# Antibody substitutions against an Mth938 domain-containing protein

The target is an Mth938 domain-containing protein from a bony vertebrate, possibly one domain of a longer chain. The site spans strands and loops near its N-terminus, together with part of a helix.

Target sequence: MTSPEIASLSWGQMKVKGSNTTYKDCKVWPGGSRTWDWRETGTEHSPGVQPADVKEVVEKGVQTLVIGRGMSEALKVPSSTVEYLKKHGIDVRVLQTEQAVKEYNALVAQGVRVGGVFHSTC

The binder is an antibody Fv, numbered sequentially along each chain.

Starting design: VH: EVQLVQSGAEVKKPGESLKISCKGSGYRFKLFLIGWVRQMPGKGLEWMGLIDPFLSTTEYSPSFQGQVTISADKSITTAYLQWSSLKASDTAMYYCARNLGPEQKEGTSWGQGTLVTVSS VL: DIVMTQTPLSSPVTLGQPASISCRSSQSLYNEEVGYVLSWLQQRPGQPPRLLIYEASKRASGVPDRFSGSGAGTDFTLKISRVEAEDVGVYYCMQLFEEPYTFGGGTKVEIK

Every effect described here comes from comparing computer-predicted interfaces, so neither structures nor outcomes are measured. Each mutant is built on, and compared with, the baseline, meaning the best design so far.

## The heavy-chain loops

Q: What does heavy F32I/E103S, spanning CDR-H1 and CDR-H3, do to the starting design?

A: Predicted affinity is lower. The substitutions remove an aromatic ring and a negative charge, but neither design can be placed reliably on the target, so contacts offer no explanation.

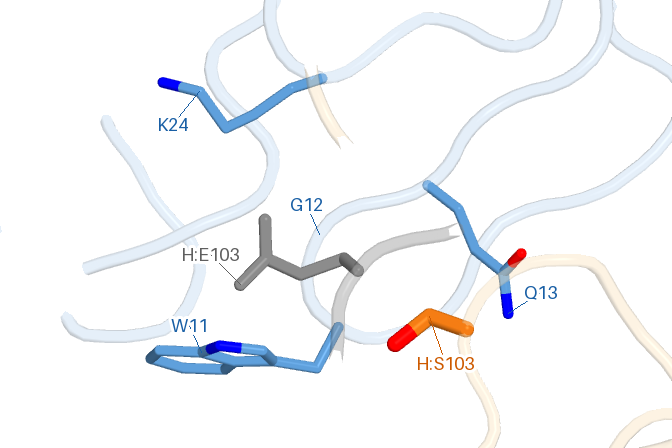
Heavy E103S is shown near target W11, G12, Q13 and K24, with the old side chain gray, the new one orange and target residues blue. These views use one predicted model apiece and draw its polar contacts as dashes; the text counts only contacts that most of the models share.

Q: How does heavy F32I fare alone?

A: It too is predicted to bind worse. The binding geometry remains uncertain, but replacing this ring with a smaller, branched side chain is unfavorable even without the other substitution.

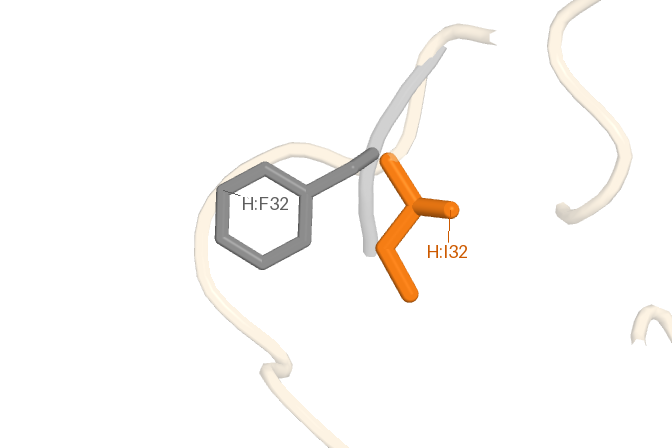
Heavy F32I is shown with the old binder overlaid on the new pose and no target residue close enough to draw.

Q: What follows from heavy L31I/F54W, in CDR-H1 and CDR-H2?

A: The pair lowers predicted affinity. Both positions stay hydrophobic while changing shape, and without a dependable model of either complex, the cause is unclear.

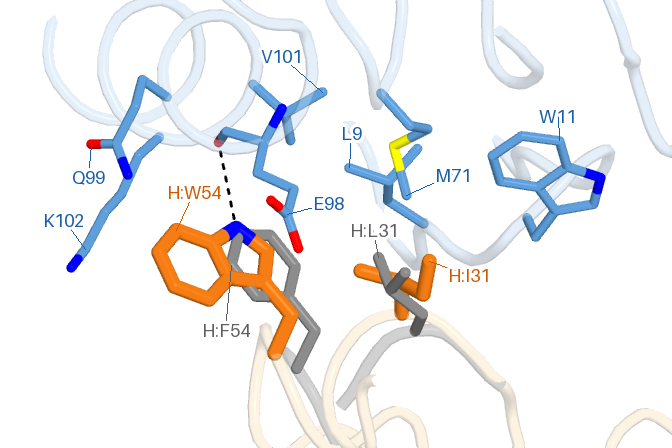
Heavy L31I/F54W appears among target residues including L9, W11, E98 and V101.

Q: Heavy T57E adds a negative charge to CDR-H2. What happens?

A: This mutant is predicted to bind worse. Its placement is as uncertain as the baseline's, so no particular contact can be blamed.

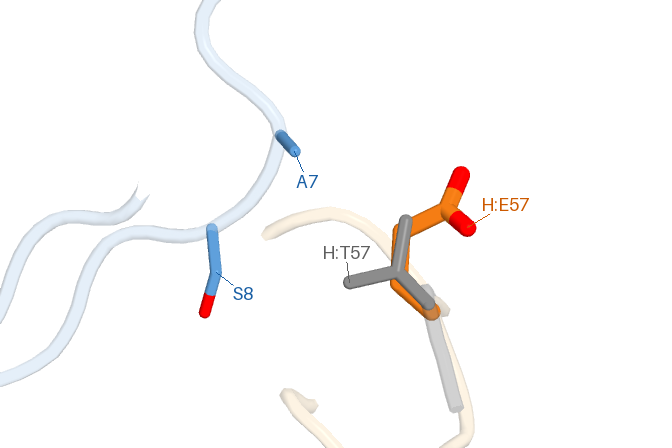
Heavy T57E is shown beside target A7 and S8.

Q: What is the effect of heavy R28H in CDR-H1?

A: Predicted affinity is lower, and the starting design remains the baseline. Histidine is shorter than arginine and usually neutral, but there are no trustworthy contacts to show whether either difference matters.

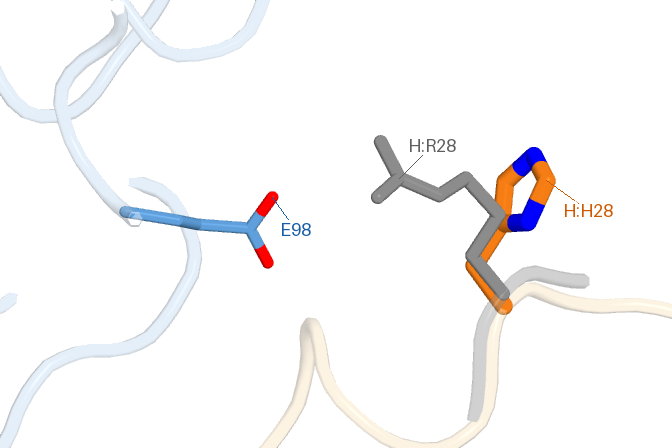
Heavy R28H is drawn with target E98.

Q: Heavy G101S gives a CDR-H3 glycine a small polar side chain. How does it compare?

A: Predicted affinity is far higher, and this mutant becomes the baseline. The antibody now takes a well-defined position, although heavy S101 itself makes no consistent contact with the target. Serine allows fewer backbone conformations than glycine, so it may help indirectly by steadying the loop.

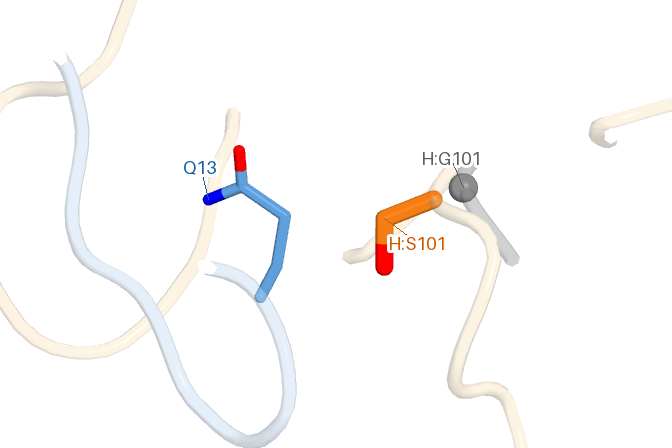
Heavy G101S is shown with target Q13.

## The target's N-terminal segment and helix

Q: With heavy S101 in place, what does heavy T57S/P102N do?

A: The mutant is predicted to bind worse. Heavy S57 keeps threonine's hydrogen bond to the backbone of target A7. In CDR-H3, heavy N102 trades proline's packing against target T22 for a backbone hydrogen bond to target Q13. Elsewhere, heavy L33 loses contact with target Q13, and heavy L55 with target V101. The lost packing may outweigh the new bond, though the substitutions cannot be judged separately.

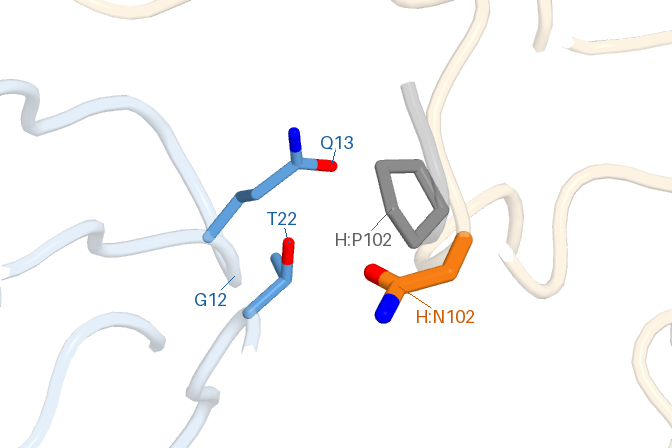
Heavy P102N appears with target G12, Q13 and T22.

Q: How does heavy R28F/F54Y compare with the baseline?

A: Its predicted affinity is far lower. In the baseline, heavy R28 forms a salt bridge with target E98, while heavy F54 rests against target L9, E98, V101 and K102. The mutant has no reliable placement. Losing the charge, adding a hydroxyl to a packed ring, or both could be responsible.

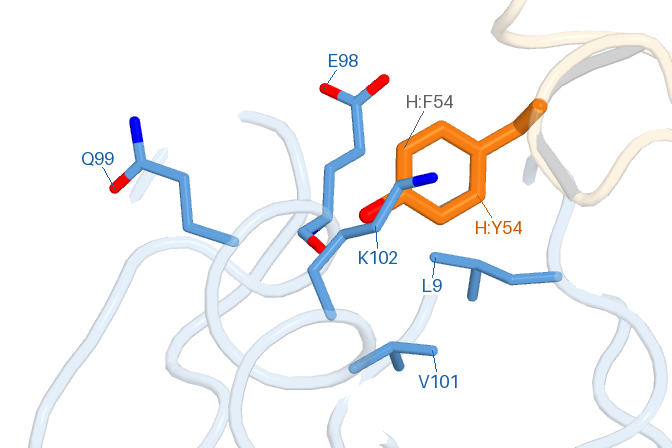
Heavy F54Y is overlaid on the earlier pose near target L9, E98, V101 and K102.

Q: And heavy R28S/F54E, at the same positions?

A: This pair is also predicted to bind far worse, and its position on the target becomes uncertain. Serine cannot form the salt bridge, while glutamate would bring a negative charge beside target E98 and the nonpolar target L9 and V101. Either could contribute.

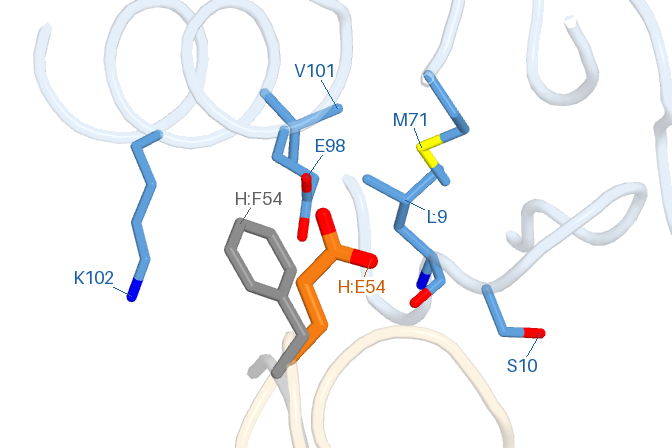
Heavy F54E is overlaid on the earlier pose near target L9, M71, E98 and V101.

Q: What happens when CDR-H3 receives a ring through heavy E106F?

A: Predicted affinity is much lower. Heavy E106 lies against target W11 in the baseline, whereas the mutant has no settled binding geometry. Aromatic rings often pack well with tryptophan, but this spot may need glutamate's flexibility or polarity.

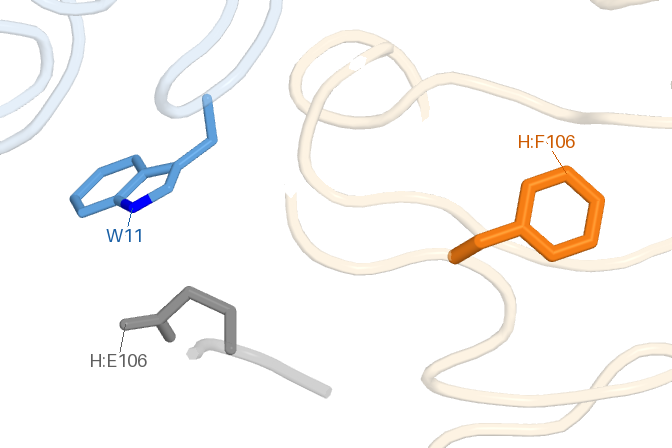
Heavy E106F is overlaid on the earlier pose beside target W11.

Q: What does heavy F54N do as a single substitution?

A: It is predicted to bind far worse. The ring's contacts with target L9 and the helix give way to an ill-defined complex. A small polar amide probably covers this surface poorly, since even target E98 and K102 offer nonpolar stretches along their side chains.

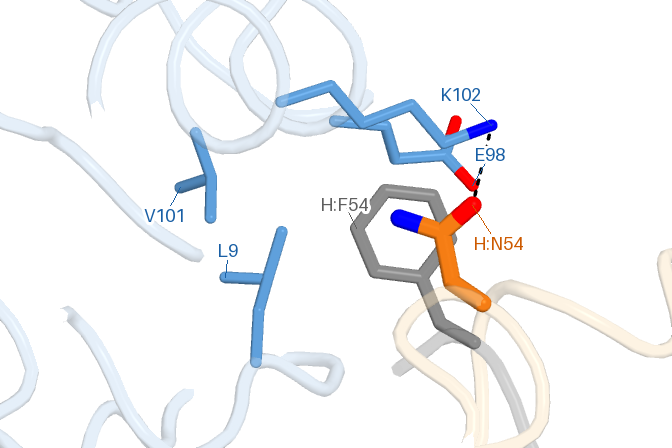
Heavy F54N is shown with target L9, E98, V101 and K102.

Q: What is the result of heavy F54I/E103N?

A: Predicted affinity is higher, and both substitutions enter the baseline. Heavy I54 retains packing against target L9 and E98, though not target V101 and K102. Where heavy E103 simply rests on target G12, N103 hydrogen-bonds to that residue's backbone, packs against target Q13 and bonds to it through its own backbone.

Neighboring contacts shift too. Heavy K30 packs against target E98 and takes over the salt bridge from heavy R28, and heavy N99 gains a hydrogen bond to target Q13. Heavy L33 loses its contact with target Q13, and heavy D52 its bond to target S8. Plausibly, isoleucine preserves enough hydrophobic contact while asparagine enriches the polar network, but neither can be credited alone.

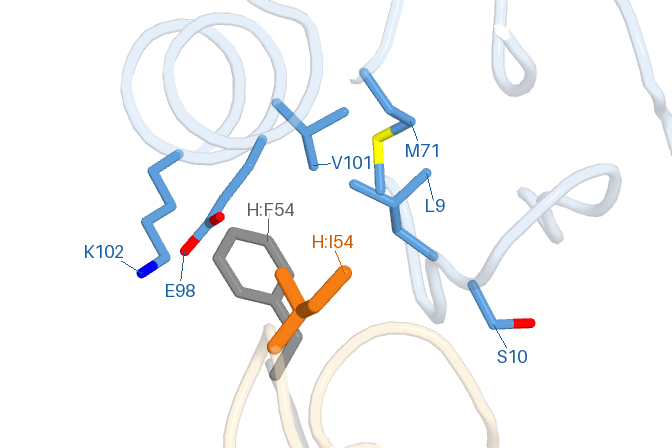
Heavy F54I appears among target residues including L9, E98, V101 and K102.

## The target loop around T22

Q: How does heavy P102E affect this baseline?

A: The mutant is predicted to bind worse. Glutamate replaces proline's packing on target T22 with a hydrogen bond, while light E33 loses contact with target Y23 and light Y101 loses its bond to target K15. As with the earlier asparagine here, a new bond accompanies losses elsewhere, suggesting that proline's rigidity supports the wider interface.

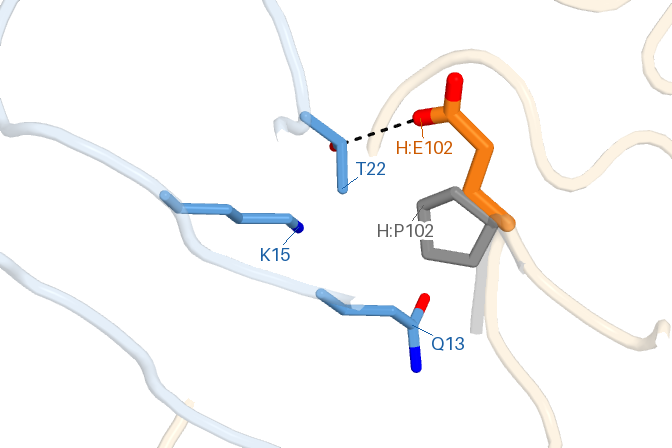
Heavy P102E is shown with target Q13, K15 and T22.

Q: Light V34F enlarges a CDR-L1 side chain. What follows?

A: It is predicted to bind better and is carried forward. Valine has no persistent target contact, whereas phenylalanine reaches target T22, Y23 and K24, probably filling unused space. Light N31 also gains a hydrogen bond to the backbone of target T22. Light E33 shifts from target Y23 to K24 and gives up its bond to target T35.

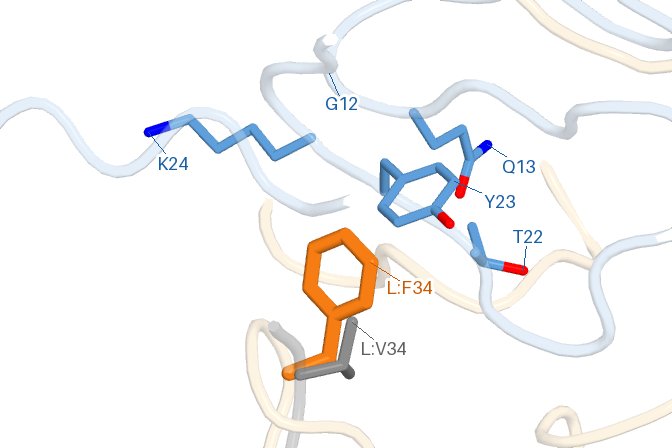
Light V34F appears with target residues including T22, Y23 and K24.

Q: What does light E33F do at the adjacent position?

A: Predicted affinity is far lower, so the baseline stands. Light E33 touches target K24, while F33 spreads across target Y23, K24, D25 and T35, and light F34 loses target Y23. The contacts alone do not explain so large a drop. The rings may compete, or a negative charge near target K24 may matter.

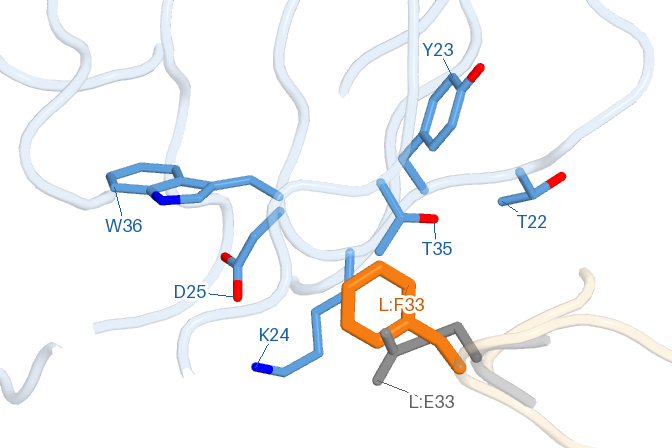
Light E33F is shown with target residues including Y23, K24, D25 and T35.

## The whole interface

The best design combines heavy F54I/G101S/E103N with light V34F and is predicted to bind far better than the start.

Final design: VH: EVQLVQSGAEVKKPGESLKISCKGSGYRFKLFLIGWVRQMPGKGLEWMGLIDPILSTTEYSPSFQGQVTISADKSITTAYLQWSSLKASDTAMYYCARNLSPNQKEGTSWGQGTLVTVSS VL: DIVMTQTPLSSPVTLGQPASISCRSSQSLYNEEFGYVLSWLQQRPGQPPRLLIYEASKRASGVPDRFSGSGAGTDFTLKISRVEAEDVGVYYCMQLFEEPYTFGGGTKVEIK

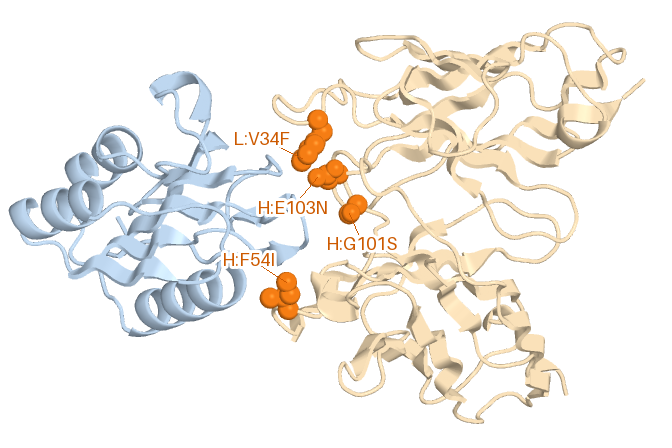
The final complex shows the target in pale blue and the binder in pale orange, with side chains that differ from the start as orange spheres.

Against target L9 and the helix, the predictions favor a hydrophobic side chain, isoleucine or phenylalanine, at heavy 54, with a positive partner such as heavy K30 for target E98. Around target W11, they favor retaining the packing of heavy L31, F32 and E106.

Near target G12, Q13 and T22, the favored CDR-H3 has serine rather than glycine at heavy 101, proline at heavy 102 and, at least alongside heavy I54, a hydrogen-bonding asparagine at heavy 103. The target loop from T22 to K24 suits a ring at light 34 with glutamate beside it at light 33.

The predictions argue against small polar or acidic residues at heavy 54, against trading heavy P102 for an extra hydrogen bond, and against replacing heavy E106 or light E33 with phenylalanine.